Biochemist: The target is archaemetzincin, with this sequence: MAGKIVIVPIGEVDGGILESLQDSIGKILEKEVCMGQALNPPDFAYNGRRKQYFSSAILLKLKEVEREIGDRVLGVVDFDLYVPSLNFVFGEADLENRVAIISLCRLRQEFYGLSEDMEQFKERVLKEGIHELGHTYGLGHCSNPLCVMHFSNRLLDTDIKKASLCPQCGKRFKQGRLSPD

The starting design is a 70-residue minibinder: QLSEKTKKRMELRSKIFIYEVKDVLENPEKYRGQLKPGESMEELIKRLLEAIKEEFIEDMLDYLKDELAQ

Computed backbone of the complex, before any changes:
């Protein structure tokens, strides 16, 4: 029964959001979830012109987190992320190394000049976290717009889908969590 | 001739540049979603590398401009 999920905050991240995420991921994925040692944002990943961090470079740092075989690491940041040619990303996953990252900042209403909605924010964070973790278990994007694995590069897409896996993705997830490597 | 501040900025920025280039070359399939209609993967990779280069050069020029303004 291998594999826990280790949540690793990078930089300053609200503890209430981390606790909510830990609890909800554990319930939905039926996995042990623990908090790992927090990390500082790596200077080498910061792009000053963009005022963003290169998410793939942060994933390189997350690969180094001590863990057991079958564990997944979910990095959580509250600063903006990018990959080349895109203006931003909500997250990124590395299946081979079983690490993923999500960014909180663009999931808040106030990022877009709107009033705070904590419940919507928690739901968005959960959906993005499960989406990226799903990739680390070998799940691809799902064509069902209500499945958490549905591709979502806009908040509307994220708000429409559920935090849960559809039955097909759920079956594939259970196969992935039993794989030793 | 360059100040230690400017040398450090250039060093850190160069690390990002190297990682960006390596990521595009070693993990090209992850960028497939950025293909334009009719664009090949080779053309996408070239376009990504060109964008990375342009940002890097612009940053280096900004650092030199800041250095000369002191």
């Amino acid at each position: 029964m291998a594999g826990k999920i280790v949540i690793v905050p990078i930089g300053e991240v609200d503890g209430g959001i981390l606790e909510s995420l830990q609890d909800s991921i554990g319930k939905i994925l039926e996995k042990e979830v623990c908090m790992g040692q927090a990390l500082n944002p790596p200077d080498f990943a910061y792009n000053g012109r963009r005022k963003q961090y290169f998410s793939s470079a942060i994933l390189l740092k997350l690969k180094e987190v001590e863990r057991e075989i079958g564990d997944r690491v979910l990095g959580v940041v509250d600063f903006d992320l990018y990959v080349p040619s895109l203006n931003f990303v909500f997250g990124e996953a590395d299946l081979e190394n079983r690490v993923a990252i999500i960014s909180l900042c663009r999931l808040r209403q106030e990022f877009y000049g709107l009033s705070e909605d904590m419940e919507q924010f928690k739901e968005r964070v959960l959906k993005e976290g499960i989406h990226e973790l799903g990739h680390t278990y070998g799940l691809g994007h799902c064509s069902n717009p209500l499945c958490v694995m549905h591709f979502s590069n806009r908040l509307l897409d994220t708000d429409i889908k559920k935090a849960s896996l559809c039955p097909q993705c759920g079956k594939r997830f259970k196969q992935g969590r039993l794989s030793p490597d | 001739q360059l100040s230690e501040k400017t040398k450090k900025r250039m060093e850190l920025r160069s690390k990002i540049f190297i990682y960006e280039v390596k990521d595009v070359l070693e993990n090209p399939e992850k960028y497939r979603g950025q293909l334009k209609p009719g664009e090949s993967m080779e053309e996408l990779i070239k376009r990504l590398l060109e964008a990375i280069k342009e940002e890097f050069i612009e940053d280096m020029l900004d650092y030199l401009k800041d250095e000369l303004a002191q």

How does it sit on the target?

Structural biologist: Every structure and binding effect here is computed, and none is measured. The binder's first helix lays I16, Y19, E20 and D23 across a largely nonpolar patch that includes the target's F44, F54, L60 and Y82. Binder Y31 and Q34 in the second helix, with L48 and I52 in the third, meet the target loop around P84 and S85. Farther along, binder E55 forms a salt bridge with target R50, while binder E58, D59 and D62 gather around target R49.

Biochemist: Binder S14, in the first helix, has no steady contact with the target. If S14K were made, would you expect a stronger or weaker binder?

Structural biologist: Neither; predicted binding is comparable to before. Lysine finds no lasting partner either, which probably explains why the added charge matters so little.

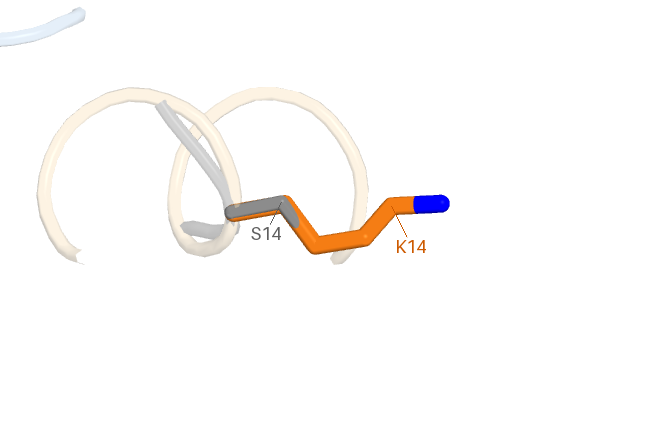
S14K, with the old side chain gray and the new one orange; target residues, blue in these close-ups, are too distant to appear here. The close-ups each come from a single predicted structure, whose polar contacts are dashed; the text counts only contacts that most of the models share.

Biochemist: Binder D23 rests against target F54, and binder E55 pairs with target R50. What's the verdict on D23N together with E55K?

Structural biologist: Unfavourable, with weaker predicted binding. The design has no reliable placement, so its contacts are unknown. Lysine may repel the arginine that glutamate attracts, but I can't separate that from the effect of D23N.

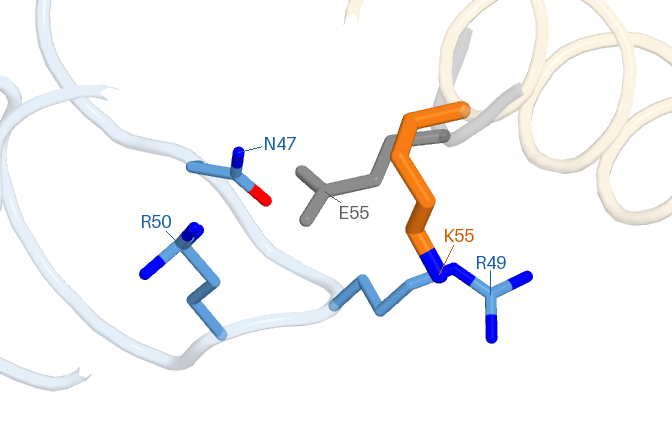
E55K laid onto the starting pose, near target N47, R49 and R50.

Biochemist: Binder E20 touches target F54, Y82 and P84, and hydrogen-bonds to Y82. Does E20W bring about stronger binding than that of the starting design?

Structural biologist: No, predicted binding weakens, and no convincing bound arrangement emerges. Tryptophan lacks glutamate's hydrogen-bond-accepting oxygens, and its double ring may be too bulky for this space.

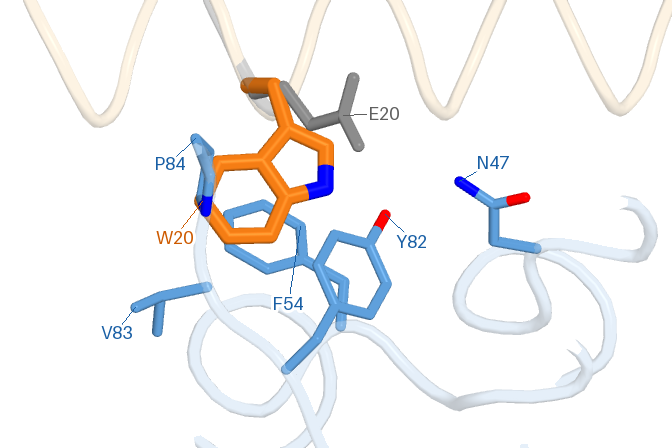
E20W laid onto the starting pose, among target N47, F54, Y82, V83 and P84.

Biochemist: In the third helix, binder D59 forms a salt bridge with target R49. Would you call a design with D59R stronger or weaker?

Structural biologist: Weaker, by prediction, with its position on the target left uncertain. The substitution probably replaces attraction to R49 with repulsion between arginines.

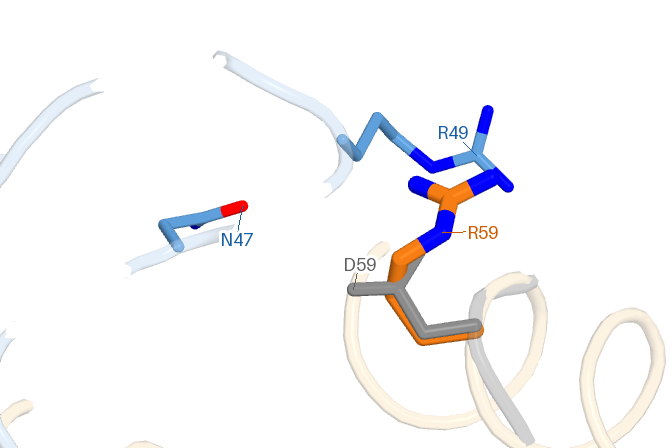
D59R laid onto the starting pose, beside target N47 and R49.

Biochemist: Back to binder D23, which lies against target F54. What's the verdict on D23Y?

Structural biologist: Favourable: predicted binding improves, and this becomes the current lead. Tyrosine keeps the F54 contact and reaches target V83 and P84. Its ring probably suits those nonpolar side chains better than a short, charged aspartate does.

The surroundings adjust too. Binder L12 gains contact with target F44, binder V24 meets target P84, and binder Y31 replaces Q34 in hydrogen-bonding to that proline's backbone. Binder K30 loses its hydrogen bond to target S56 and its salt bridge to target E92.

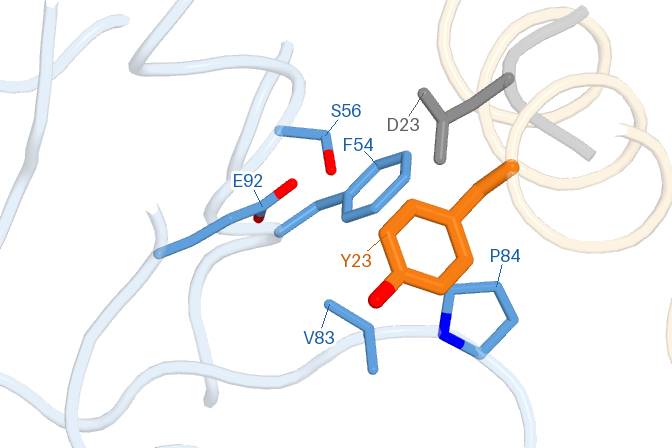
D23Y with target F54, S56, V83, P84 and E92.

Biochemist: Binder L48, in the third helix, leans on target S85. Does L48I give stronger binding than the current lead?

Structural biologist: No; predicted binding roughly matches it. Isoleucine still touches S85, and binder Q34 gains a hydrogen bond to that serine. A side chain of the same size seems to do the same job, and L48 stays.

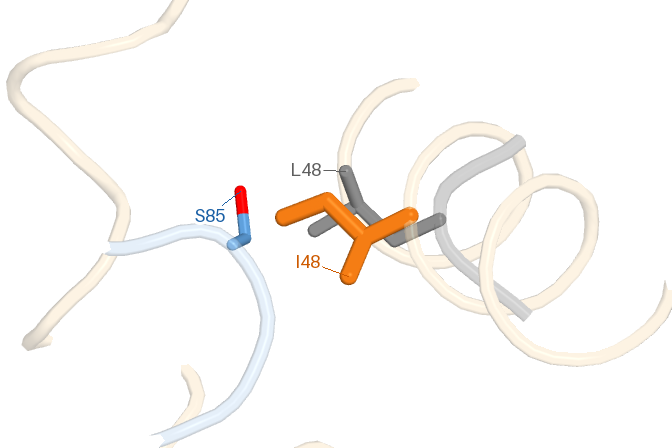
L48I beside target S85.

Biochemist: Binder E20 hydrogen-bonds to target Y82 and touches F54 and P84, while binder Y23 covers target F54, V83 and P84. If E20S and Y23F were made together, would the binder be stronger or weaker?

Structural biologist: Weaker, as modelled, so neither is kept. There is no dependable structure to read contacts from. Serine may be too short to reach Y82, and phenylalanine lacks tyrosine's hydroxyl; either change, or both, could be responsible.

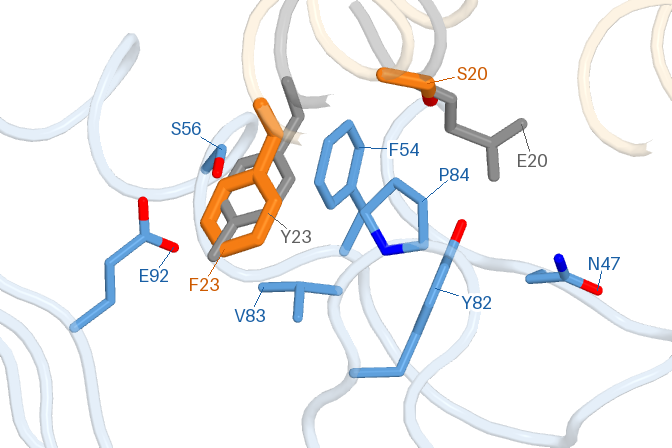
Y23F and E20S with target N47, F54, S56, Y82, V83, P84 and E92.

Biochemist: Binder Y19 now sits against target F54 and L60. What's the verdict on Y19L?

Structural biologist: Favourable: computed binding improves, so Y19L joins D23Y in the current lead. Leucine retains those contacts and adds target A57. Elsewhere, binder K15, I16 and Y23 lose contact with target F44, A45 and F54, respectively. My inference is that a smaller, wholly nonpolar side chain fits against the target helix carrying A57 and L60 well enough to outweigh those losses.

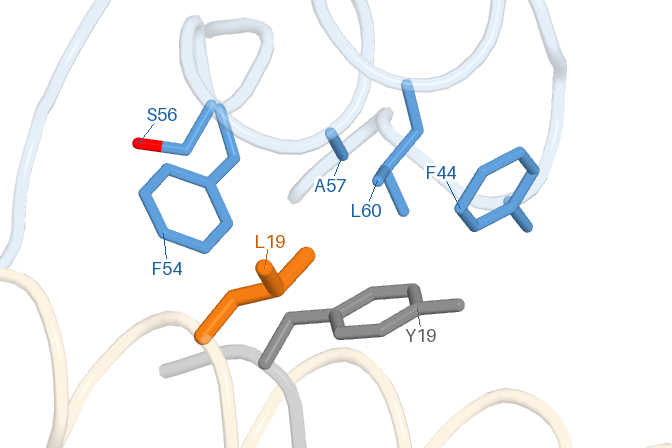
Y19L with target F44, F54, S56, A57 and L60.

Biochemist: Binder D62, in the third helix, makes a salt bridge with target R49. Does D62N bring about stronger binding than that of the current lead?

Structural biologist: No; predicted binding is about level, and D62 stays. Asparagine loses the salt bridge and finds nothing lasting in its place. Binder E58 and D59 may supply enough negative charge for R49.

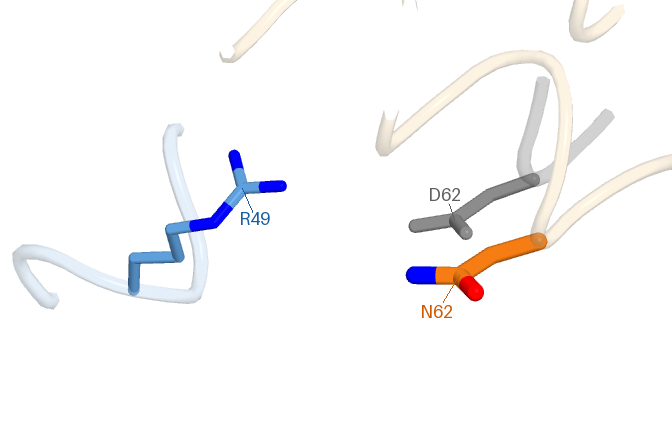
D62N near target R49.

Biochemist: Returning to binder L48 against target S85, would L48H make a stronger or weaker binder?

Structural biologist: Neither; modelled binding is comparable, so leucine remains. Histidine keeps the contact and adds a hydrogen bond to S85, which may only repay the cost of taking those polar groups away from water.

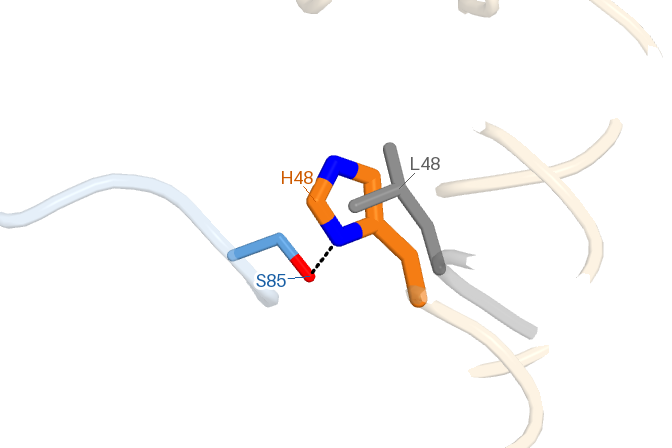
L48H beside target S85.

Biochemist: Binder I16 touches target F44 and F54, while binder A51, in the third helix, has no consistent partner on the target. What's the verdict on I16L with A51E?

Structural biologist: Very favourable: predicted binding improves by a large margin, and both enter the current lead. L16 keeps target F54 and trades F44 for A45 and N47. Binder K15 and L19 regain target F44, and binder L12 meets target D43, although binder L19 and Y31 let go of target A57 and L86, respectively.

Leucine branches farther from the backbone than isoleucine and favours helices more, so it may seat the first helix better. E51 makes no steady target contact, but could act through charge or helix stability. The gain belongs to the pair.

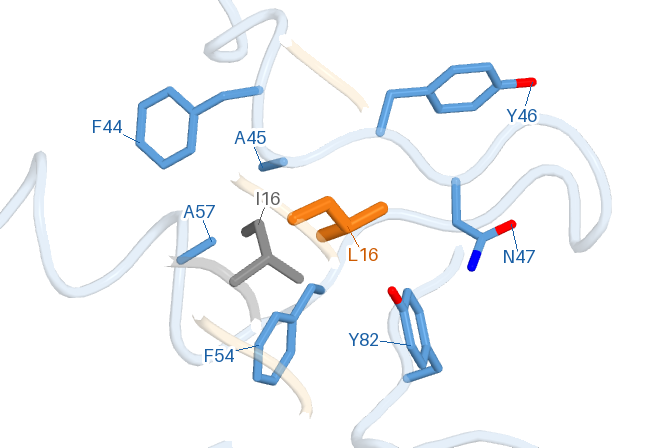
I16L with target F44, A45, Y46, N47, F54, A57 and Y82.

Biochemist: Binder L48 still rests on target S85. Does L48A give stronger binding than the current lead?

Structural biologist: No, predicted binding weakens, and it isn't kept. Alanine only grazes S85. Binder E51 gains a hydrogen bond to that serine, while binder E20 loses one to target N47. Since isoleucine and histidine are tolerated, position 48 probably needs enough bulk to reach the loop.

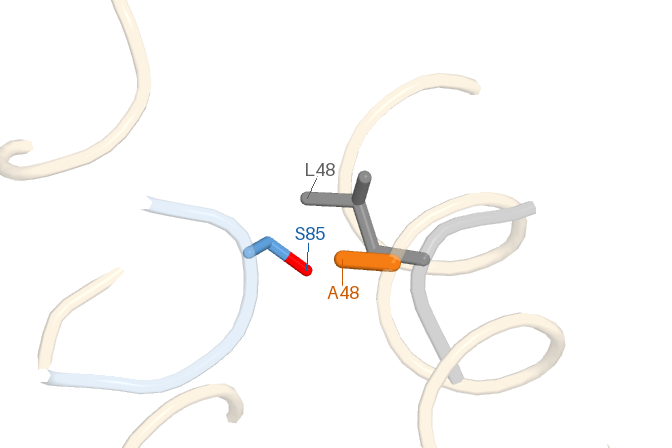
L48A beside target S85.

Biochemist: Binder E4, early in the first helix, has no steady target contact, while binder L19 meets target F44, F54 and L60. With E4K and L19D, would you call the result stronger or weaker?

Structural biologist: Weaker, by prediction, so the current lead stands. K4 finds no partner, and D19 retains only F54. Putting a charge into a nonpolar patch is the likelier cause, though this design doesn't isolate it.

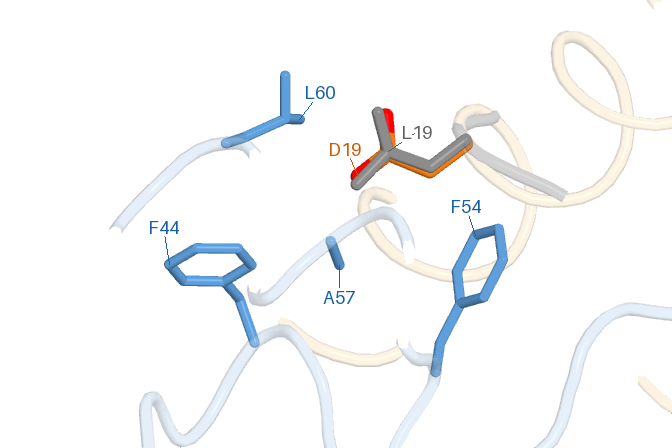
L19D with target F44, F54, A57 and L60.

Biochemist: Binder L12, in the first helix, lies against target D43 and F44. What's the verdict on L12M?

Structural biologist: Neutral. Predicted binding is essentially unchanged, and L12 stays. Methionine loses D43 but keeps F44, suggesting that either nonpolar side chain covers that ring adequately.

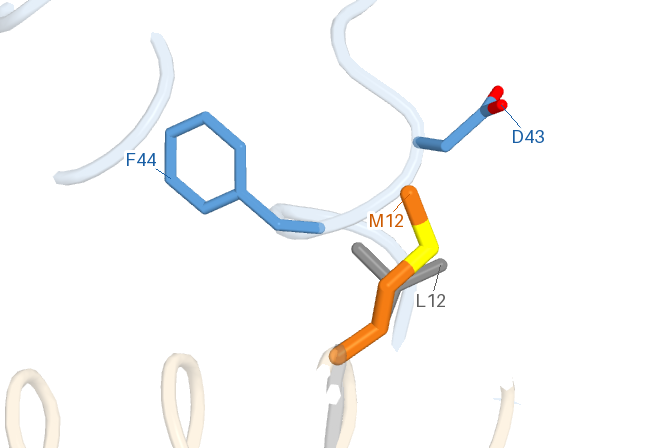
L12M beside target D43 and F44.

Biochemist: One turn along, binder K15 also touches target F44. Does K15R bring about stronger binding?

Structural biologist: No; computed binding about matches the current lead, which keeps lysine. Arginine touches F44 too, so one long, positive side chain seems to stand in for the other.

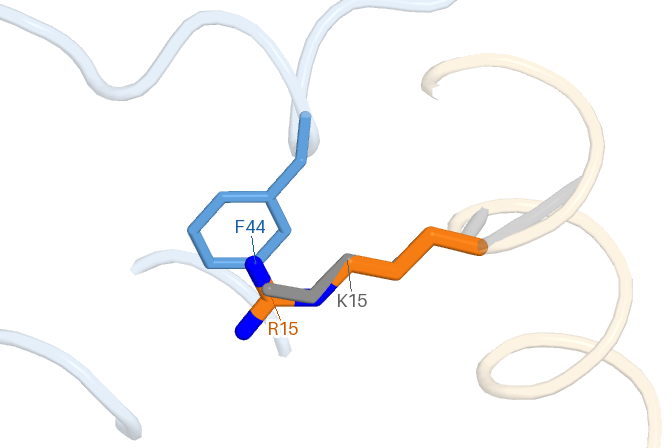
K15R beside target F44.

Biochemist: Binder K30, in the second helix, now just brushes target V83 and L86. If K30A were made, would the binder be stronger or weaker?

Structural biologist: Neither; expected binding is comparable, and K30 stays. Alanine makes no lasting contact, and the hydrogen bond between binder E20 and target N47 disappears. Apparently neither the lysine nor that bond contributes much.

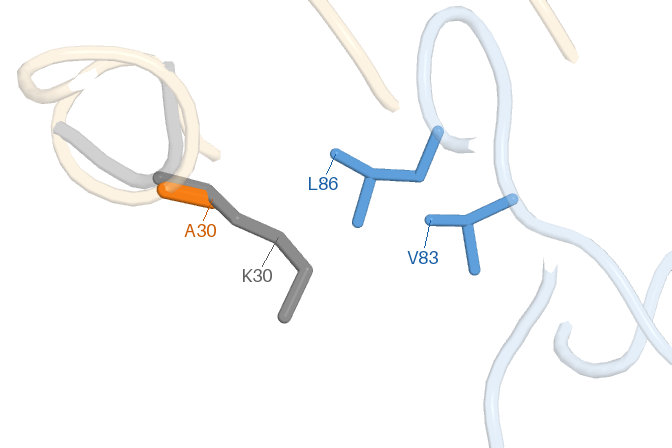
K30A near target V83 and L86.

Biochemist: With binder L48 still against target S85, what's the verdict on L48I in the current lead?

Structural biologist: Neutral, with predicted binding about unchanged, so leucine remains. Isoleucine keeps the contact, binder Q34 gains a hydrogen bond to S85, and binder E20 loses its bond to target N47. Similar bulk again seems sufficient.

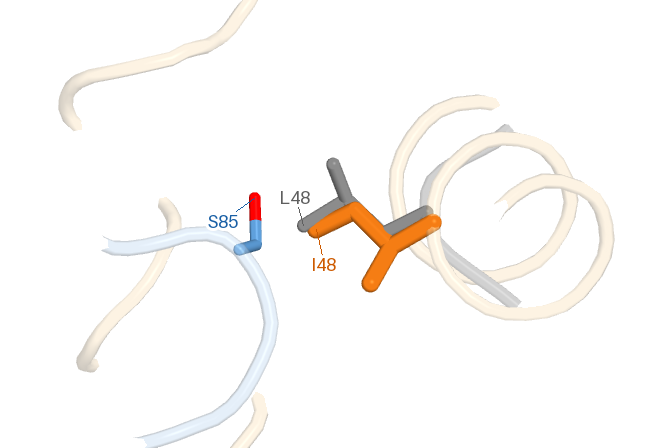
L48I next to target S85.

Biochemist: Which design comes out best overall?

Structural biologist: The one carrying I16L, Y19L, D23Y and A51E. It has a confidently modelled interface and is predicted to bind far better than the start: QLSEKTKKRMELRSKLFILEVKYVLENPEKYRGQLKPGESMEELIKRLLEEIKEEFIEDMLDYLKDELAQ

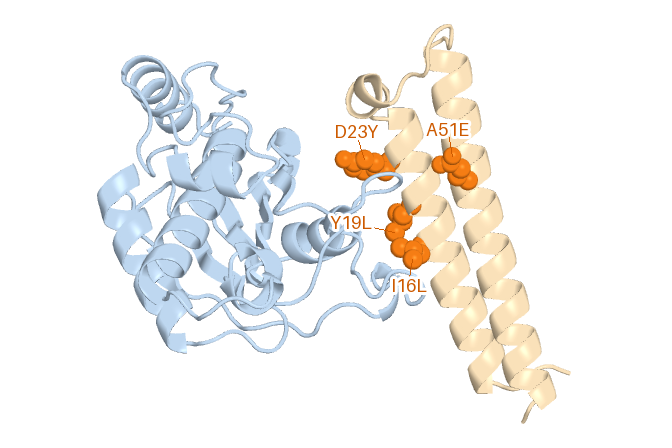
The whole final complex, with the target pale blue, the binder pale orange and the side chains from I16L, Y19L, D23Y and A51E as orange spheres.

Biochemist: So what does this target want from a binder?

Structural biologist: The predictions favour a first helix with a nonpolar face over target F44, F54 and L60: leucine at 19, leucine or methionine at 12, and leucine at 16, whose benefit appears only in combination with E51. They favour tyrosine at binder position 23, reaching target V83 and P84, and keeping glutamate at 20 to hydrogen-bond with target Y82.

Binder V24, Y31, Q34, L48 and I52 hold the target's P84 and S85, with a reasonably bulky side chain preferred at 48. Acidic binder residues face target R49, where D59 is worth keeping and D62 is more forgiving. The predictions argue against tryptophan at 20, alanine at 48 and arginine at 59. Less certainly, because each comes paired with another substitution, they also disfavour aspartate at 19, serine at 20 and lysine at 55.